# Ranking substitutions in a minibinder against alkylmercury lyase

This site on alkylmercury lyase poses a mixed chemical problem. A strand offers backbone groups for hydrogen bonding, while around it hydrophobic side chains sit among charged and polar loops. A binder has to cover the greasy parts without leaving polar groups buried and unpaired.

Target sequence: MAEQRGPRVELLWFQDCPNHQAARAMLGDLLSELAPGTTVEDVDASDPAVAEQNRFPGSPTIRIDGRDVDPSFRDPGDYTPRCRLYYTAEGLRGVPERAWVVSALRASLERRGHAVR

Starting binder, 66 residues: SKEYKDAKIYFDEKEKNAIIEVEKDGKIVQFYSNSGEFLDFLKNKDYDFDKLIDDVIEYVEKYFSQ

Predicted complex (target, then binder):
Amino acid sequence: MAEQRGPRVELLWFQDCPNHQAARAMLGDLLSELAPGTTVEDVDASDPAVAEQNRFPGSPTIRIDGRDVDPSFRDPGDYTPRCRLYYTAEGLRGVPERAWVVSALRASLERRGHAVR
Amino acid sequence: SKEYKDAKIYFDEKEKNAIIEVEKDGKIVQFYSNSGEFLDFLKNKDYDFDKLIDDVIEYVEKYFSQ
Repeated sequence: MAEQRGPRVELLWFQDCPNHQAARAMLGDLLSELAPGTTVEDVDASDPAVAEQNRFPGSPTIRIDGRDVDPSFRDPGDYTPRCRLYYTAEGLRGVPERAWVVSALRASLERRGHAVR
Repeated sequence: SKEYKDAKIYFDEKEKNAIIEVEKDGKIVQFYSNSGEFLDFLKNKDYDFDKLIDDVIEYVEKYFSQ
């Protein structure tokens, strides 16, 4: 039985919303610290067919092991490419809260039996 | 729904998203929140609406300045 070695990380984005660059930078920093060697699956959801297929909730979206990192995420029911706002401890922001991503990465590593760095 | 100068906040028809709609320099931009915590916050009438709108306008001004 194949043992999965690291988190599955997806960044979904829409070209008309600029915040995915900040999300990508944050992911890079966190992955280098917590899960070195983990690659990010970069999903360009600018095409409505791709957005529908991926149930795209707006740009940018970060998924760890297929789950949105926003702990209060609710499926929008409409996957039209759009700009997403997050309700964070610091107010409304255009990217997920760093702590949500850290928590999701650590939970993923614990499920896989990996040491968390 | 409520309006404040160049911004509106309202729910979509199925109440699964909060929509923040901003008009600036002849452009209308929509931002969507599907955070359950935010949706519940907006349904609580004890929140400070003026502060929320100020936060939205501050964020949008940064967005348009990029």

All structures and binding changes here are computed predictions, not measurements.

In the starting model, the binder's third strand pairs with the target strand, and the following loop and both helices touch the surrounding surface. Each trial is compared with the incumbent, the best design so far.

## Trial 1: N34E and V56L

As far as predicted binding goes, N34E with V56L is severely detrimental. Binder loop residue N34 hydrogen-bonds to target R84 and the backbones of target P57 and R74, while V56, in the second helix, only grazes target L92. The variant cannot be placed reliably. A longer, charged side chain may not fit the asparagine's niche, but the substitutions are not separated.

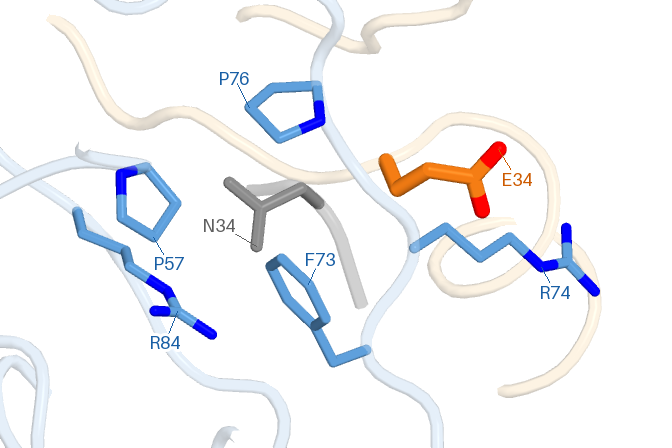
N34E, overlaid on the incumbent's pose near target P57, R74 and R84, with the old side chain gray, the new one orange and target residues blue. Each close-up shows one of several predicted models, with close polar atoms joined by dashes; some don't hold up in repeat predictions, and the text doesn't count them.

## Trial 2: F31Q and E37V

If F31Q and E37V go ahead, the incumbent is expected to be roughly matched as a binder. In the third strand, Q31 keeps the phenylalanine's contact with target L85 but loses target C83. In the first helix, V37 retains the backbone hydrogen bond to target S72 and still touches target Y87. Neither original side chain seems essential, and the incumbent stays.

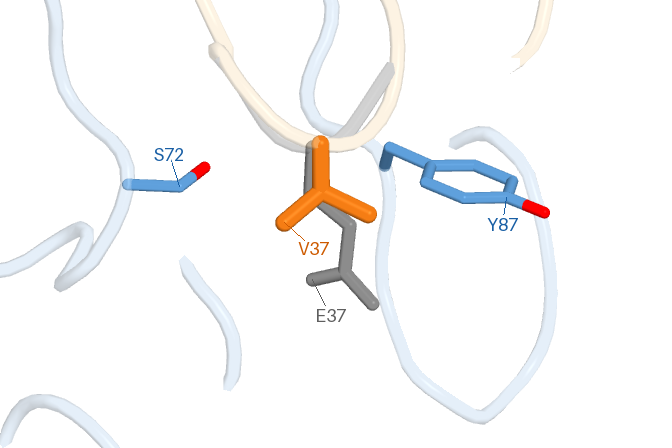
E37V beside target S72 and Y87.

## Trial 3: A18G and F31Q

As a variant of the incumbent, A18G with F31Q is a weaker predicted binder. Binder A18 has no persistent target contact, F31 touches target C83 and L85, and the variant's placement is uncertain. Since F31Q is tolerated in trial 2, a plausible cause is glycine loosening the binder's second strand.

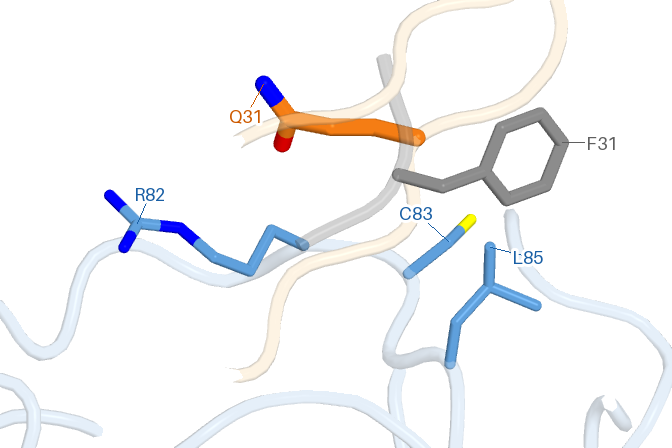
F31Q, overlaid on the incumbent's pose near target R82, C83 and L85.

## Trial 4: S35D and E61K

In the models, S35D with E61K appears to compromise binding. Binder loop residue S35 hydrogen-bonds to target S72, whereas E61 in the second helix makes no lasting contact. No dependable pose emerges, so a poorly accommodated carboxylate in the loop is only a guess.

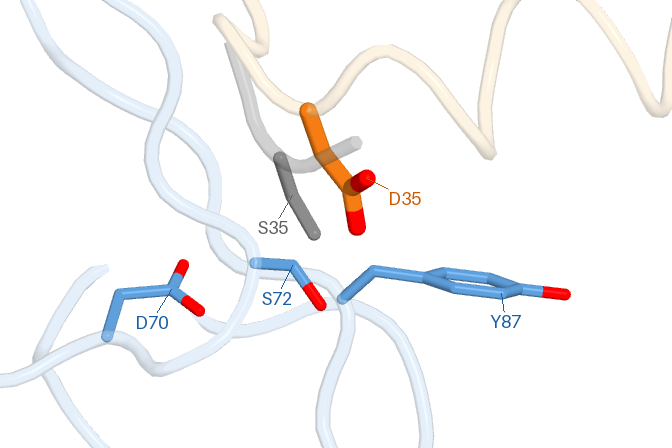
S35D near target D70, S72 and Y87.

## Trial 5: D12K and Y59I

The D12K and Y59I variant's predicted grip is tighter than before. In the second helix, Y59 hydrogen-bonds to target N19 and touches target L85, R93 and G94; I59 instead rests against target L92 and R93. Binder K51 gains a hydrogen bond to the backbone of target E90, although some contacts elsewhere disappear. Loop position 12 stays off the interface, so a better hydrophobic fit at 59 is the likelier explanation. Both substitutions carry forward.

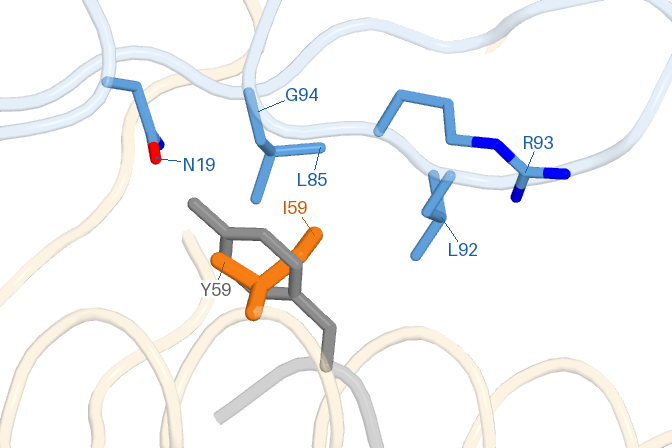
Y59I among target N19, L85, L92 and R93.

## Trial 6: K51R and I59T

A quick look at K51R with I59T: the pair seems to hurt predicted binding. In the second helix, R51 loses the lysine's bond to target E90, and T59 touches target L85 in place of L92 and R93. Either the missing bond or the smaller, more polar threonine could be responsible.

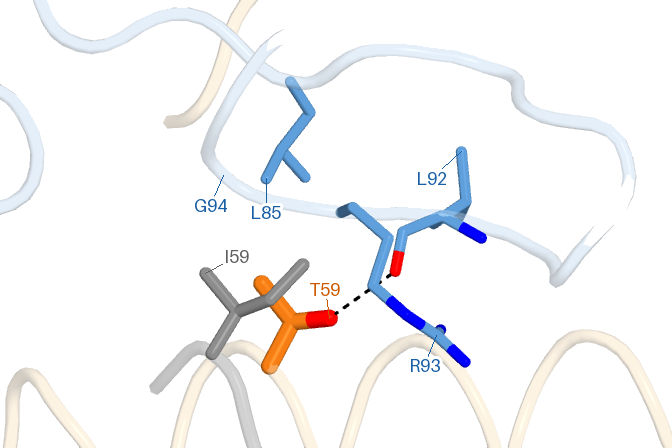
I59T near target L85, L92 and R93.

## Trial 7: K16R and F41A

For modelled binding, K16R with F41A is about neutral. Binder loop position 16 has no consistent contact before or after, and A41 in the first helix still reaches target Y87. The aromatic ring looks dispensable, but neither substitution is kept.

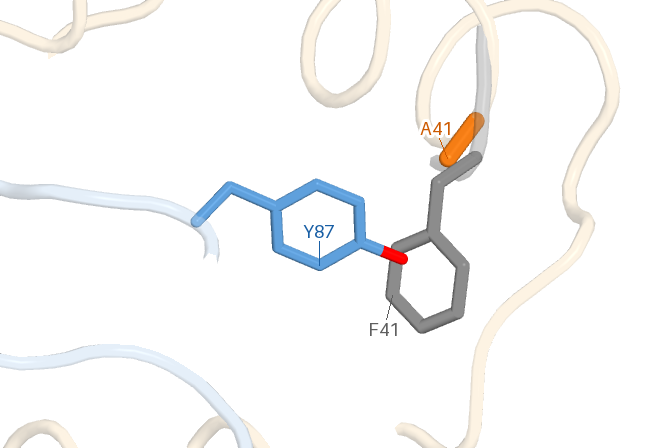
F41A beside target Y87.

## Trial 8: S35H and F41I

If S35H and F41I are made, the incumbent is predicted to remain the better binder. Binder H35 keeps a hydrogen bond to target S72 and now presses against target S72 and Y87, while binder E37 loses its packing with both. I41 still meets target Y87. The bulkier histidine may be displacing its neighbor.

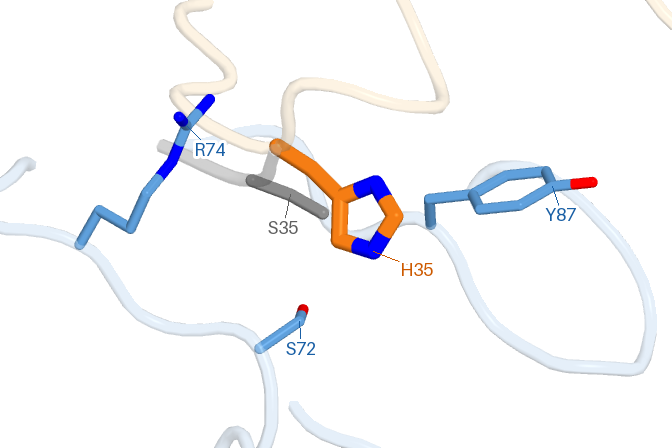
S35H near target S72, R74 and Y87.

## Trial 9: F41L and V60A

Relative to the incumbent, F41L with V60A is a stronger computed binder. L41 preserves the contact with target Y87, and position 60 in the second helix stays out of the interface. Binder G36 gains a backbone hydrogen bond with target S72, and I59 adds target L85. Two smaller side chains may let the helices settle better. Both carry forward.

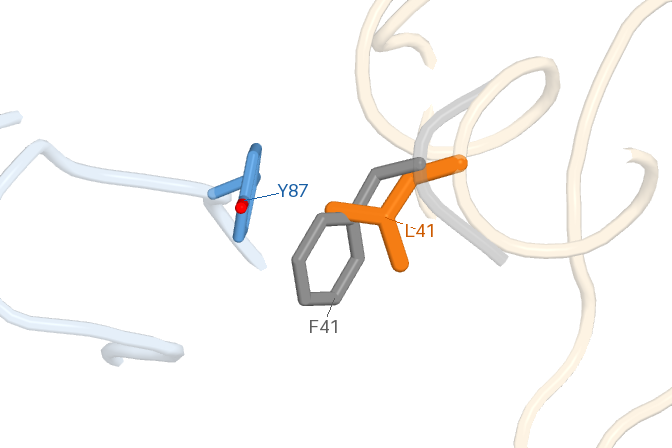
F41L beside target Y87.

## Trial 10: E37M and I59V

By the calculation, E37M with I59V appears to weaken binding. Binder M37 adds packing with target S72 while keeping target Y87, but V59 loses target L92, retaining L85 and R93. Valine is one carbon smaller than isoleucine and may be unable to span both leucines.

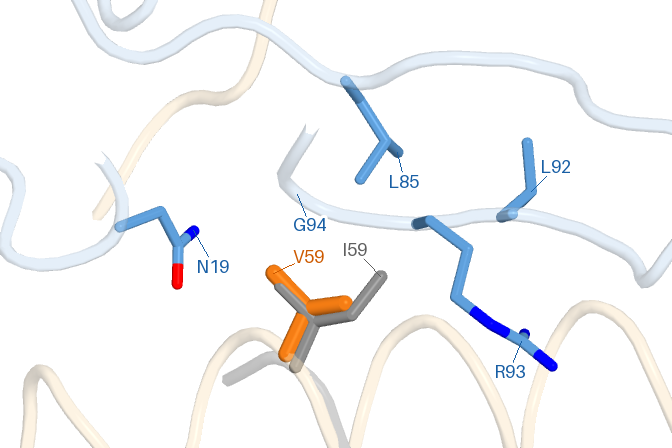
I59V near target L85, L92 and R93.

## Trial 11: N34A and L41W

With N34A and L41W, the modelled grip is looser than before. Binder A34 keeps its backbone bond with target R74 but lacks the amide that bonds to target P57. W41 still touches target Y87, while binder D55 loses its salt bridge to target R93 and I59 leaves target L85. The missing amide and the added bulk are both plausible causes.

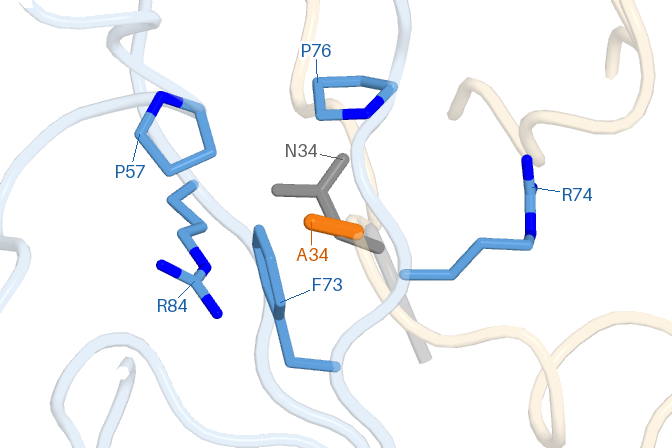
N34A near target P57, F73, R74 and R84.

## Trial 12: I20L and G36P

The short answer on I20L with G36P: it seems to hurt computed binding. Position 20, in the binder's second strand, touches target L85 either way. At the start of the first helix, P36 gives up glycine's backbone hydrogen bond with target S72 and leans on target R74. Proline has no backbone NH to donate, which probably contributes.

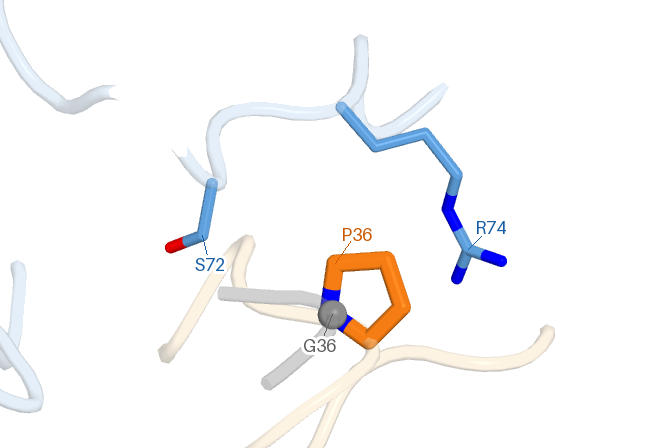
G36P beside target S72 and R74.

## Trial 13: A7V and K12D

Where predicted binding is concerned, A7V with K12D is beneficial. Neither binder position, in the first strand and the next loop, holds a target contact before or after. Elsewhere, binder N17 engages target P76, and N34 trades its bond to target P57 for another to the backbone of target R74. The contacts do not clearly explain the gain. Both substitutions carry forward, restoring the starting aspartate at 12.

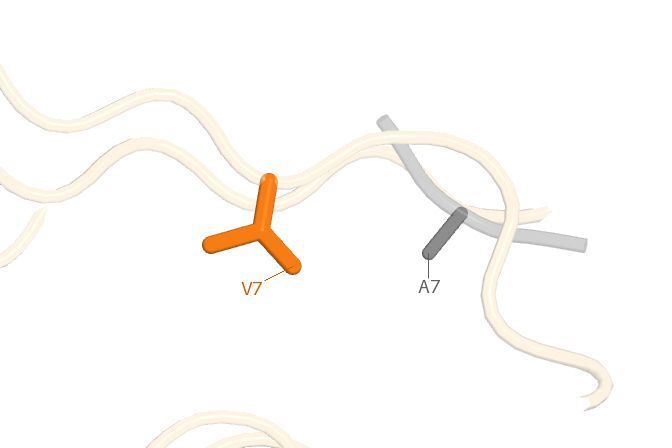
A7V, with the old binder overlaid on the new pose and no target residue close enough to draw.

## Trial 14: Y32P and E37I

If Y32P and E37I go in, the incumbent is expected to be the better binder by far. In the third strand, P32 still touches target R82 but loses the tyrosine's backbone hydrogen bonds with target C83 and L85. I37 keeps target Y87 but loses its backbone bond to target S72. With valine tolerated at 37 earlier, broken strand pairing is the main suspect.

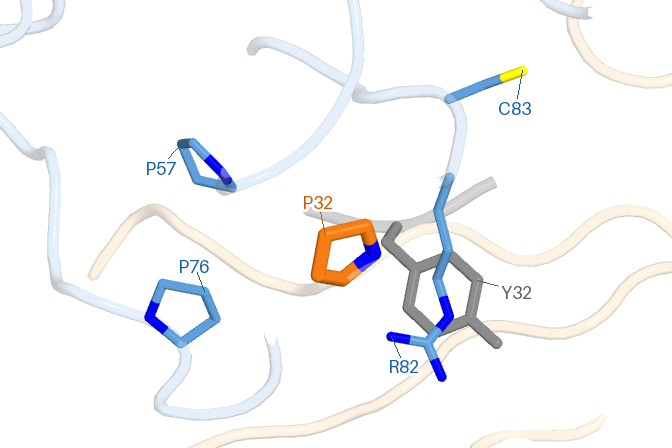
Y32P near target R82 and C83.

## Trial 15: D55Y and I59V

Against the incumbent, D55Y with I59V is a much weaker predicted binder. In the second helix, D55 forms a salt bridge with target R93 and a hydrogen bond to the backbone of target L92. Y55 loses both and meets target L85 and G94 as the pose shifts, while V59 moves from the leucine patch to target P18. Aspartate probably anchors this helix, though valine may share the blame.

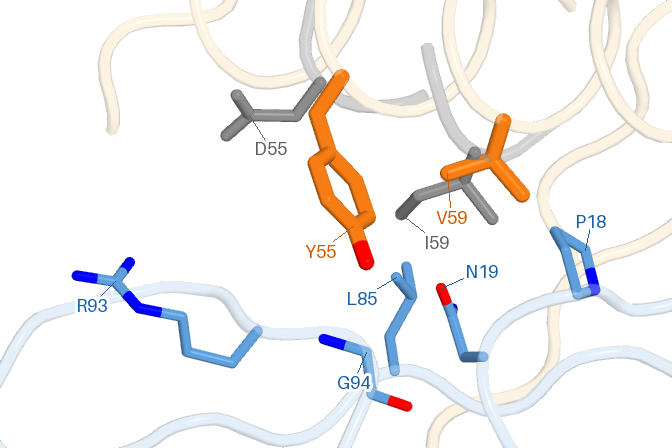
D55Y and I59V, with the old binder overlaid on the new pose, near target P18, L85, R93 and G94.

## Trial 16: G36P and K62E

According to the prediction, G36P with K62E appears to compromise binding badly. P36 again loses the backbone bonding to target S72, and binder N34 loses contacts with target F73, R74 and R84. In the second helix, E62 only brushes target P18 and N19, where lysine hydrogen-bonds to the latter. Disturbing two regions at once may explain the size of the drop.

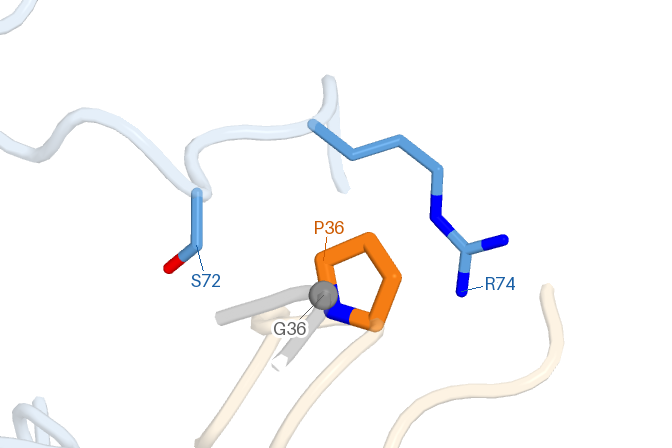
G36P near target S72 and R74.

## The resulting design

The best design overall is the trial 13 variant, which differs from the start by A7V, F41L, Y59I and V60A and is predicted to bind far better.

Final sequence: SKEYKDVKIYFDEKEKNAIIEVEKDGKIVQFYSNSGEFLDLLKNKDYDFDKLIDDVIEIAEKYFSQ

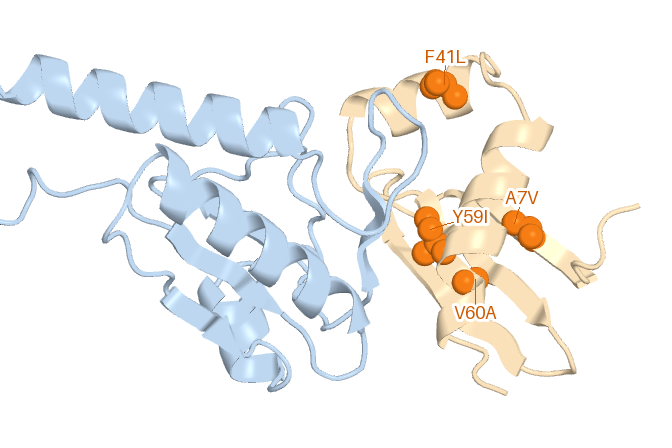
The final complex, with the target pale blue, the binder pale orange and side chains that differ from the start as orange spheres.

## What this target wants

The predictions favor an interface built on backbone hydrogen bonds: binder position 32 with target C83 and L85, and G36 with target S72. Between them, they prefer asparagine at 34 and a small serine at 35.

On the second helix, they favor isoleucine at 59, spanning target L85 and L92, aspartate at 55 facing target R93, and lysines at 51 and 62 as hydrogen-bond donors. Binder F38 and L41 cover target Y87, though 41 needs no ring, and positions 31 and 37 allow some variation.

Since substitutions come in pairs, these individual preferences are inferences. The models argue most clearly against proline at binder positions 32 and 36, replacing N34 or D55, enlarging S35, and shrinking I59 to valine or threonine.